Engineer: The target is the anti-anti-sigma regulatory factor (antagonist of anti-sigma factor) from Cyanobium gracile.

Target sequence: MIHPSGILDEVSGRALLGEVCQALSAGEERVVIACEGITFMDSNGFSALVRCLKKVREAGHRLSLQSPGPQMKMVLEMTGTDKIFEVV

Starting minibinder: SDPDDVEKEIARFFKGQNKEDLEKAGERFLKYMKKELKDIKDPKEKKAEKKRFYKQLEKTLDMLIEFAGLDDDQIEDVKGFVRRFKKEIEKLD

In silico complex, binder last:
């Protein structure tokens, strides 16, 4: 389970993608991102999250977002991507 | 699905969002902001928290415009929601 915290932006988004890729290389079939510590997601952070999903789908695996905060929920709902990302 | 299709999926879903769906999402965020502000007794802290919510709202708008490729009508709808929500936050004690 991956635990990003603070602002999900360009820098932390790159780190998150790296962690996701490492989990996939380790053979994880279900990658879980614990989002409770994310206080804000900007456009670069959202783009990184999309790239995480692309990488996990490319590997034939599943990505789950756990406990997204209210700002993150609003972004997912307004973009319709709450229908694309699995939220647990 | 093909990994390159994720961005196409996002664009399709956002184009499929109507004004009512955007309003519902915004109302949930406003409800959260009201709840967080209700517990703050110090007027100085409450004013500071309102400013943080203004920033979050503006940054989220900028992100949606940048990422989703909105047309002019959709941009005006989102701007209208942001203006209304700022007004409602300003009215909070």

Analyst: Every structure and binding outcome here comes from computation rather than experiment.

Engineer: What happens when the binder takes Phe14 to Tyr in helix 1, Ala25 to Met in helix 2 and Phe67 to Val in helix 3?

Analyst: Predicted binding is about the same. Neither design can be placed reliably on the target, so there are no contacts to compare. The starting design remains the parent, the best so far, on which the next variant is built.

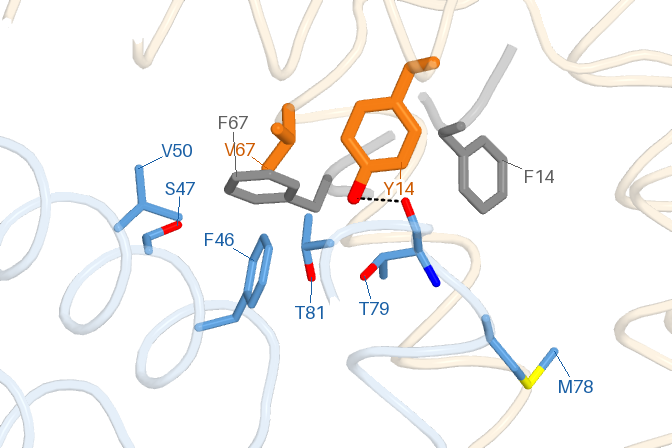
Binder Phe14 to Tyr and Phe67 to Val near target Phe46 and Met78, with old side chains gray, new ones orange and target residues blue. These views use one predicted model apiece and draw its polar contacts as dashes; a bond that most other predictions lack is treated as absent in the text.

Engineer: What about Met63 to Ile, in the binder's helix 3?

Analyst: This variant is predicted to bind more tightly and becomes the parent. It now adopts a credible pose, with Ile63 nestled against target Met41, Asp42, Ser43, Phe46 and Val75. Isoleucine is branched and less flexible than methionine, which may suit this partly hydrophobic pocket.

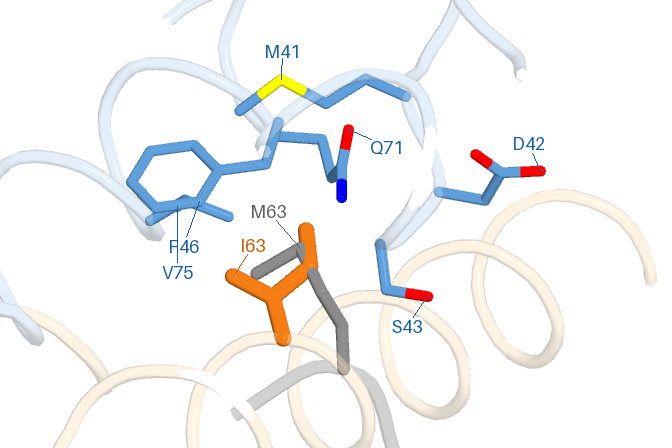
Binder Met63 to Ile among target Met41, Asp42, Ser43, Phe46 and Val75.

Engineer: And binder Asp4 to Phe, early in helix 1?

Analyst: The modelled interaction is essentially unchanged, so the parent stays. Asp4 only grazes target Lys54, while the phenylalanine rests against target Arg57. That new contact brings no evident gain.

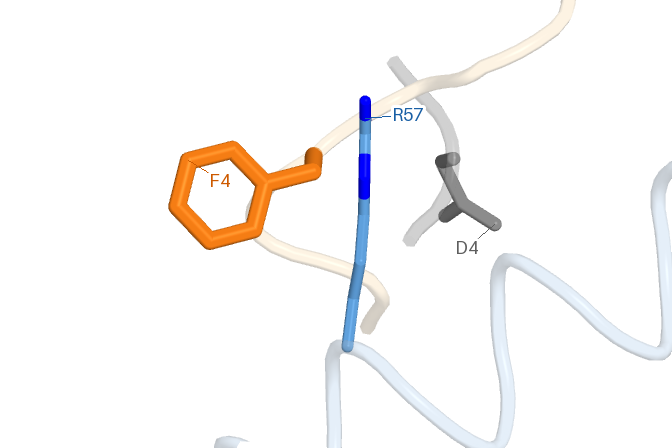
Binder Asp4 to Phe beside target Arg57, with the old binder laid onto the new pose.

Engineer: How does Arg28 to Phe, in the binder's helix 2, fare?

Analyst: Predicted binding is weaker. Arg28 forms a salt bridge with target Glu77, which an uncharged ring cannot replace, and the variant's placement becomes uncertain.

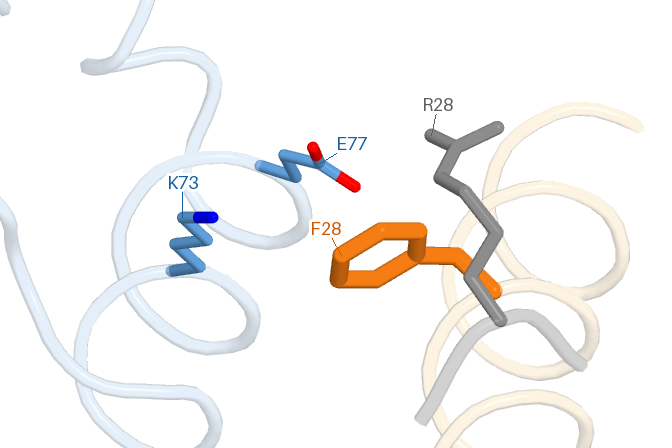
Binder Arg28 to Phe near target Lys73 and Glu77.

Engineer: What about Arg28 to Lys at the same position?

Analyst: It is predicted to bind about as well as the parent, which keeps its arginine. Lysine also pairs with target Glu77, suggesting that positive charge matters more here than exact shape.

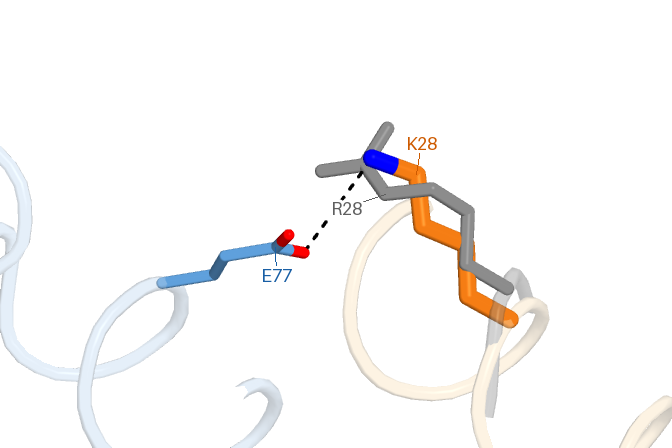
Binder Arg28 to Lys beside target Glu77.

Engineer: Suppose the binder takes Glu7 to Met in helix 1, Ala25 to Gln in helix 2 and Leu64 to Arg in helix 3.

Analyst: The modelled interaction gets weaker, and no dependable pose remains. In the parent, Glu7 makes a salt bridge with target Lys54, while Ala25 and Leu64 lie against target Met78. Removing the charge pair or surrounding that methionine with larger polar groups could each hurt, but their effects cannot be separated.

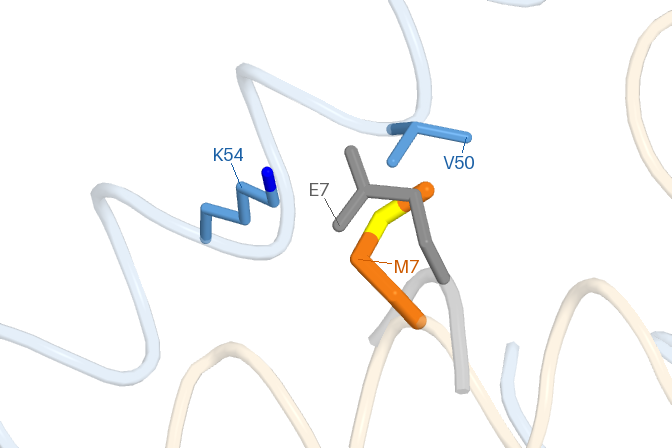
Binder Glu7 to Met near target Val50 and Lys54, with the variant laid onto the parent's pose.

Engineer: What comes of binder Phe14 to Gln, together with Ile63 to Thr and Glu66 to Val in helix 3?

Analyst: The variant is predicted to bind worse. Phe14 leans on target Met78 and Thr79, whereas glutamine hydrogen bonds to the Thr79 backbone. Binder Thr63 still meets target Asp42 and Ser43 and bonds to the latter's backbone, but loses Met41, Phe46 and Val75. Val66 gives up the glutamate's hydrogen bond to target Ser43. Plausibly the new polar contacts do not repay the lost hydrophobic packing, though no single mutation can be blamed.

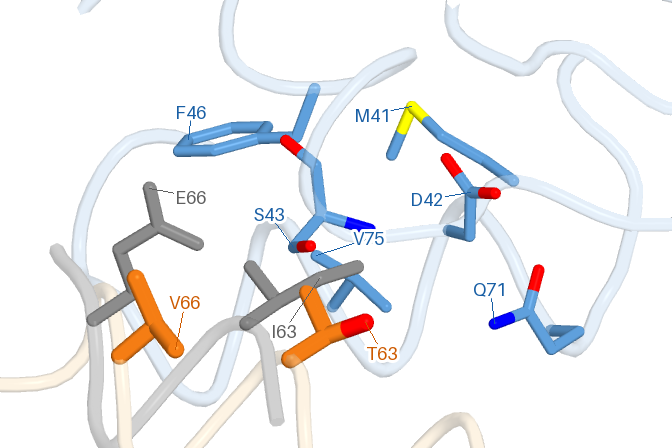
Binder Ile63 to Thr and Glu66 to Val near target Met41, Ser43, Phe46 and Val75.

Engineer: And binder Ile63 to Phe alone?

Analyst: It is predicted to bind more weakly. The isoleucine's fit beside target Phe46 and Val75 gives way to an uncertain pose. The ring may be too bulky, so being hydrophobic is apparently not enough here.

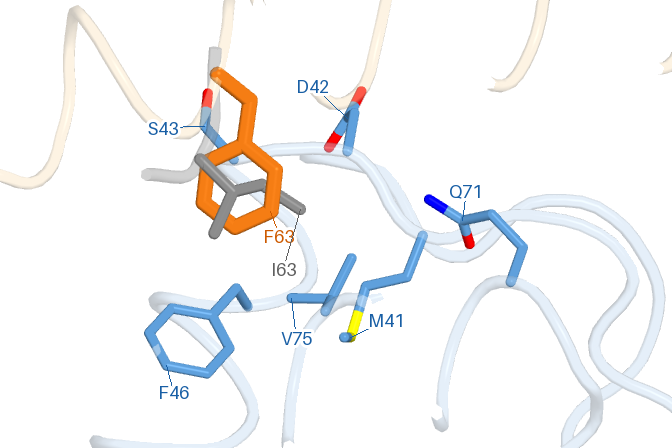
Binder Ile63 to Phe among target Met41, Ser43, Phe46 and Val75.

Engineer: How about binder Ile10 to Val in helix 1, Thr60 to Ser in helix 3 and Asp73 to Glu in helix 4?

Analyst: Predicted binding is weaker. Val10 keeps the isoleucine's contacts with target Val50 and Ile84 but loses Phe46 and Thr81. Ser60 preserves the hydrogen bond to target Gln71, without the threonine's packing against Met74 and Val75. Binder position 73 has no lasting contact either way. Both interface mutations remove a methyl group, which may loosen the fit.

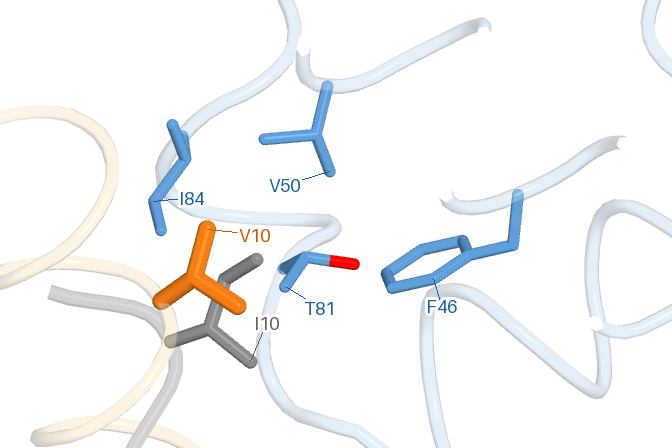
Binder Ile10 to Val near target Phe46, Val50, Thr81 and Ile84.

Engineer: What does binder Arg28 to Ile do?

Analyst: The modelled interaction gets much weaker. The salt bridge to target Glu77 is gone, and the binder has no trustworthy placement. With lysine tolerated and both hydrophobic replacements disfavored, this position seems to need a positive charge.

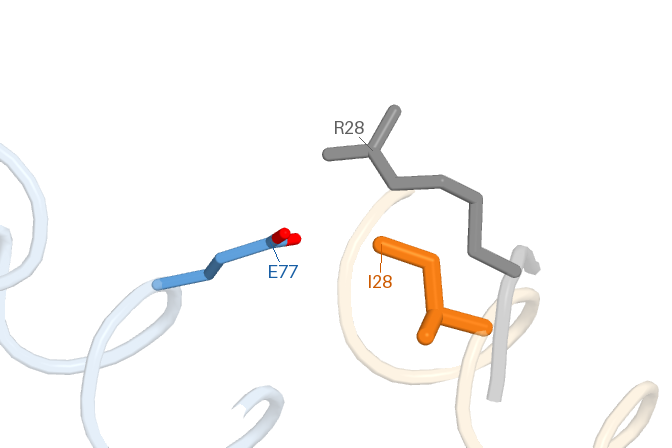
Binder Arg28 to Ile beside target Glu77.

Engineer: What about binder Phe13 to Leu and Phe14 to Ala in helix 1, with Leu22 to Val in helix 2?

Analyst: This variant is predicted to bind far more tightly and becomes the parent. Leu13 keeps the ring's contacts with target Gly80, Lys83 and Ile84, and Val22 still touches target Met78. Ala14 trades packing against target Met78 and Thr79 for a backbone-to-backbone hydrogen bond with Thr79. Binder Gln17 also gains contact with that threonine, although contacts with target Val50 and Thr39 drop away from binder Val6 and Gln56, respectively. Smaller side chains may let the backbones approach more closely, but the credit belongs to the set.

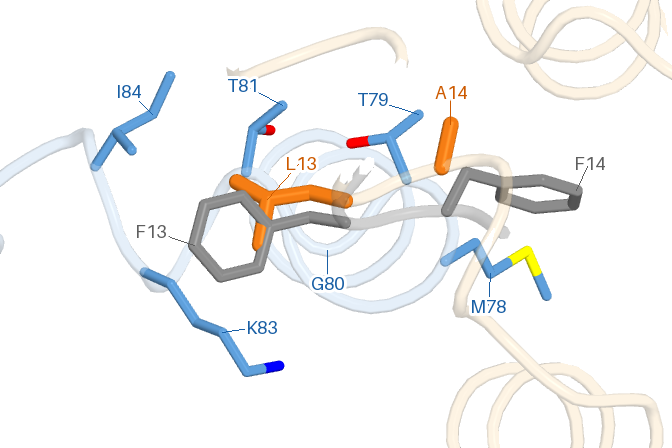
Binder Phe13 to Leu and Phe14 to Ala near target Met78, Thr79, Gly80, Lys83 and Ile84.

Engineer: How does the binder respond to Leu64 to His and Ala68 to Gly in helix 3, plus Gln74 to Lys in helix 4?

Analyst: It is predicted to bind much worse. Leu64 sits against target Met78, while histidine meets Thr79 instead. Binder positions 68 and 74 make no persistent contact before or after. Losing the leucine's hydrophobic contact may be costly, and glycine could also destabilize the helix.

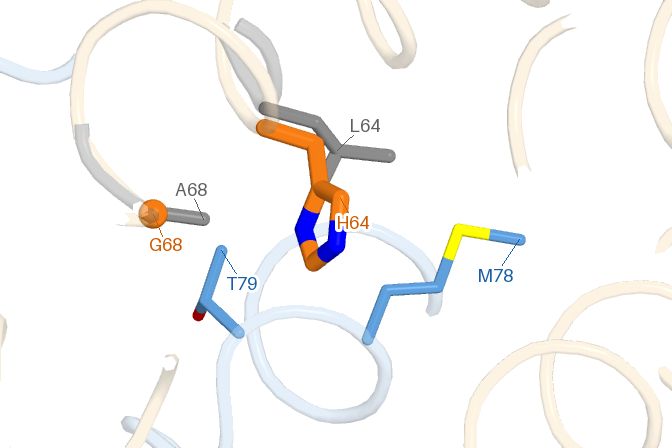
Binder Leu64 to His and Ala68 to Gly near target Met78 and Thr79.

Engineer: And binder Leu64 to His with Tyr32 to Glu in helix 2 and Phe85 to Tyr in helix 4?

Analyst: Predicted binding is far weaker. This time His64 stays against target Met78 and hydrogen bonds to its backbone. Binder position 32 still touches target Pro70, and 85 stays off the interface. Along helix 3, however, Lys59, Ile63 and Phe67 lose target Asp42, Met41 and Ser43, respectively. Histidine is a suspect because it appears in both of these variants, but it is never tested alone.

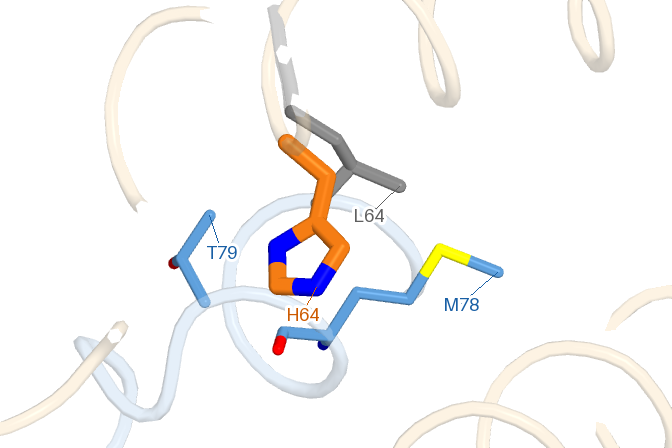
Binder Leu64 to His beside target Met78 and Thr79.

Engineer: What follows from binder Leu13 to Val, Ile63 to Tyr and, in the loop after helix 1, Gln17 to Met?

Analyst: The variant is predicted to bind much more weakly. Val13 exchanges target Lys83 for Thr81, and Tyr63 loses target Met41. Met17 lies along target Met78, Thr79 and Gly80 but lacks the glutamine's hydrogen bond to the Glu77 backbone. The backbone bond from binder Ala14 to target Thr79 also disappears. Those missing bonds and another bulky ring at 63 are both plausible causes.

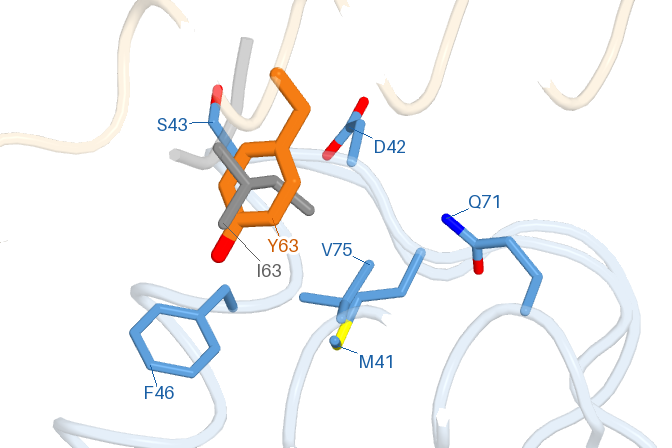
Binder Ile63 to Tyr among target Met41, Asp42, Ser43, Phe46 and Val75.

Engineer: What about binder Ile10 to Val by itself?

Analyst: Predicted binding hardly changes, and the parent keeps isoleucine. Valine retains target Val50 and Thr81 and swaps Ile84 for Phe46. This hints that the earlier loss with Val10 involved its companion mutations, although the parent differs between the two cases.

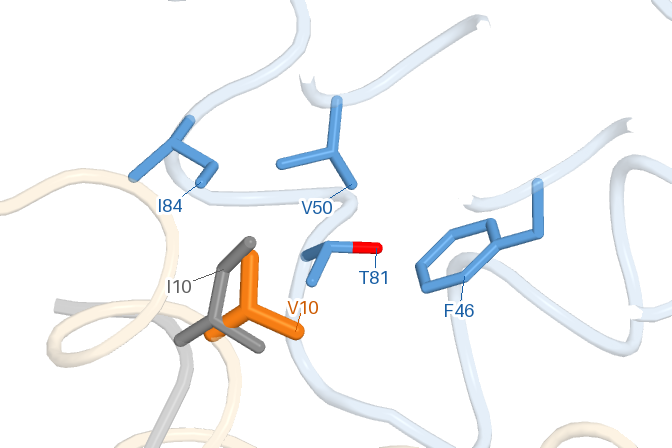
Binder Ile10 to Val among target Phe46, Val50, Thr81 and Ile84.

Engineer: And binder Arg28 to Lys on this parent?

Analyst: The modelled interaction holds about level, so arginine stays. Either residue forms the salt bridge with target Glu77, again pointing to charge as the useful feature.

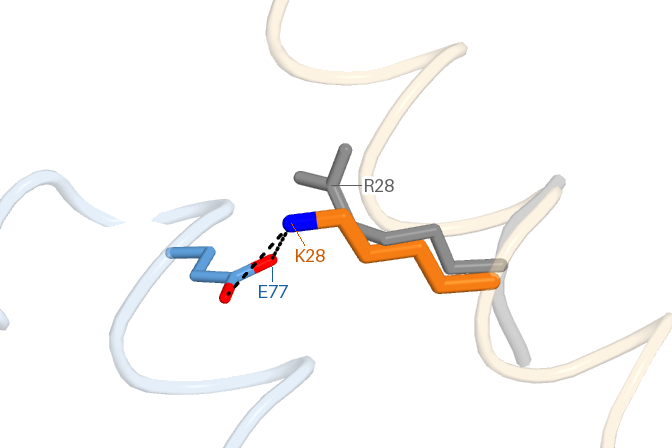
Binder Arg28 to Lys next to target Glu77.

Engineer: Suppose the binder has Glu7 to Gln and Glu9 to Leu in helix 1, and Phe29 to Gln in helix 2.

Analyst: It is predicted to bind far worse. Glu7 and Glu9 form salt bridges with target Lys54 and Arg57, respectively. Gln7 merely brushes that lysine, and Leu9 keeps only target Ile84. Phe29 spans target Pro70, Gln71 and Met74, while glutamine reaches just Met74. The lost charge pairs and the lost aromatic surface may both contribute.

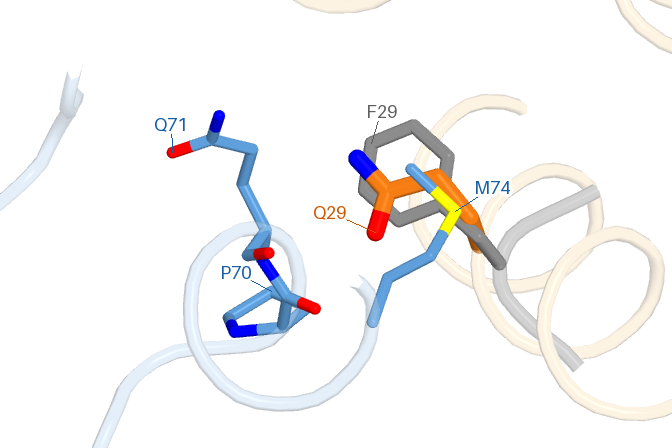
Binder Phe29 to Gln near target Pro70, Gln71 and Met74.

Engineer: How about binder Ile10 to Ser, with Gln56 to Leu and Leu64 to Ile in helix 3?

Analyst: The modelled interaction gets far weaker. Ser10 hydrogen bonds to the backbone of target Thr79 but abandons the isoleucine's packing against Val50, Thr81 and Ile84. Binder Glu7 also loses its salt bridge to target Lys54. Leu56 still meets target Phe40 and Gln71, and Ile64 still meets target Met78. That makes a small polar residue on a hydrophobic patch the likeliest cause, though it is not isolated.

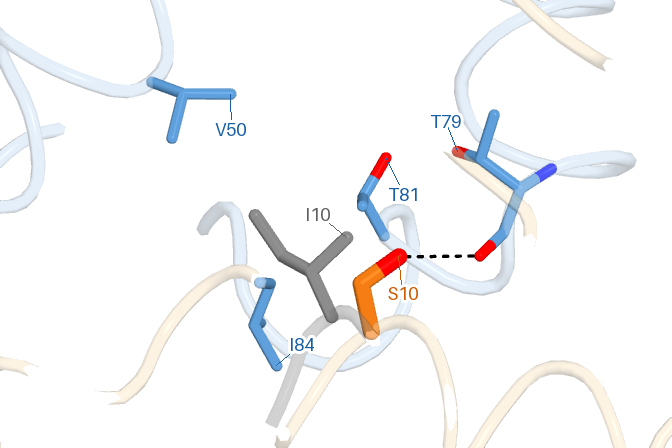
Binder Ile10 to Ser near target Val50, Thr79, Thr81 and Ile84.

Engineer: What does binder Ile63 to Lys do?

Analyst: Predicted binding is much weaker. Lysine keeps only target Ser43, losing Met41, Asp42, Phe46 and Val75. Nearby, binder Lys55, Lys59 and Thr60 lose target Phe40, Asp42 and Val75, respectively, though binder Leu57 picks up target Met74. A long, charged side chain probably cannot settle into the pocket that isoleucine fills.

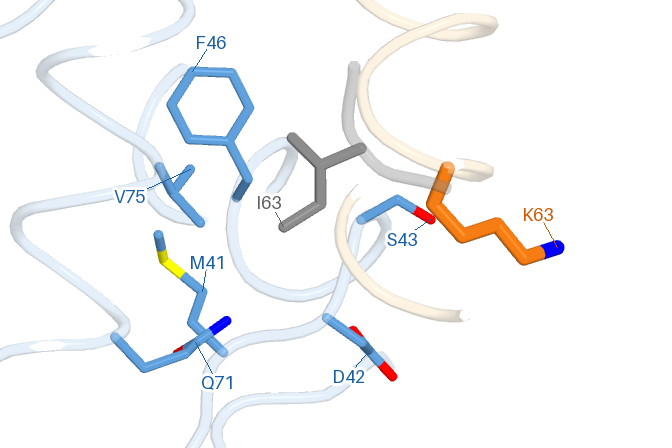
Binder Ile63 to Lys among target Met41, Asp42, Ser43, Phe46 and Val75.

Engineer: Which design comes out best overall?

Analyst: The one carrying Met63 to Ile, Phe13 to Leu, Phe14 to Ala and Leu22 to Val. It is predicted to bind far better than the start, with a confidently modelled interface.

Final sequence: SDPDDVEKEIARLAKGQNKEDVEKAGERFLKYMKKELKDIKDPKEKKAEKKRFYKQLEKTLDILIEFAGLDDDQIEDVKGFVRRFKKEIEKLD

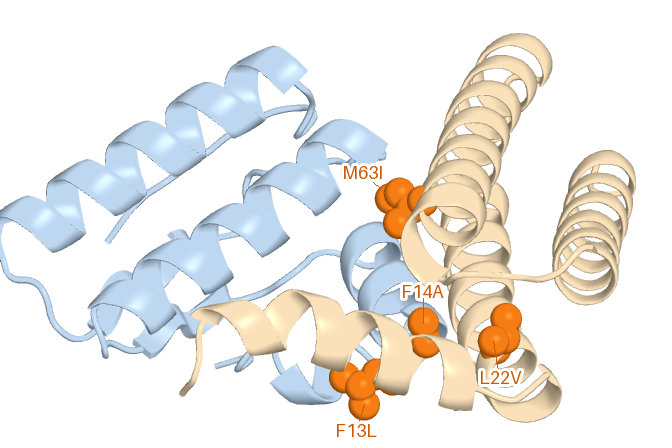
The whole final complex, with the target pale blue, the binder pale orange and side chains that differ from the start as orange spheres.

Engineer: So what does this target want from a binder?

Analyst: The clearest preferences come from single mutations. The predictions favor a compact, branched hydrophobic residue, isoleucine, at binder position 63, against target Met41, Phe46 and Val75. They also favor arginine or lysine at 28, facing target Glu77, and accept isoleucine or valine at 10, beside target Val50 and Thr81.

Grouped mutations give less certain guidance. Binder Leu13, Ala14 and Val22 are favored together along the target stretch from Met78 to Ile84, with binder Gln17 hydrogen bonding nearby. The predictions also support keeping Leu64 on target Met78, Phe29 and Thr60 around target Gln71 and Met74, and acidic residues at 7 and 9 opposite target Lys54 and Arg57.

They disfavor methionine, phenylalanine or lysine at binder position 63 and hydrophobic residues at 28, and more tentatively threonine or tyrosine at 63 and polar residues at 10 or 64. Preserving hydrophobic fit at 10, 63 and 64 appears to matter more than adding a hydrogen bond there.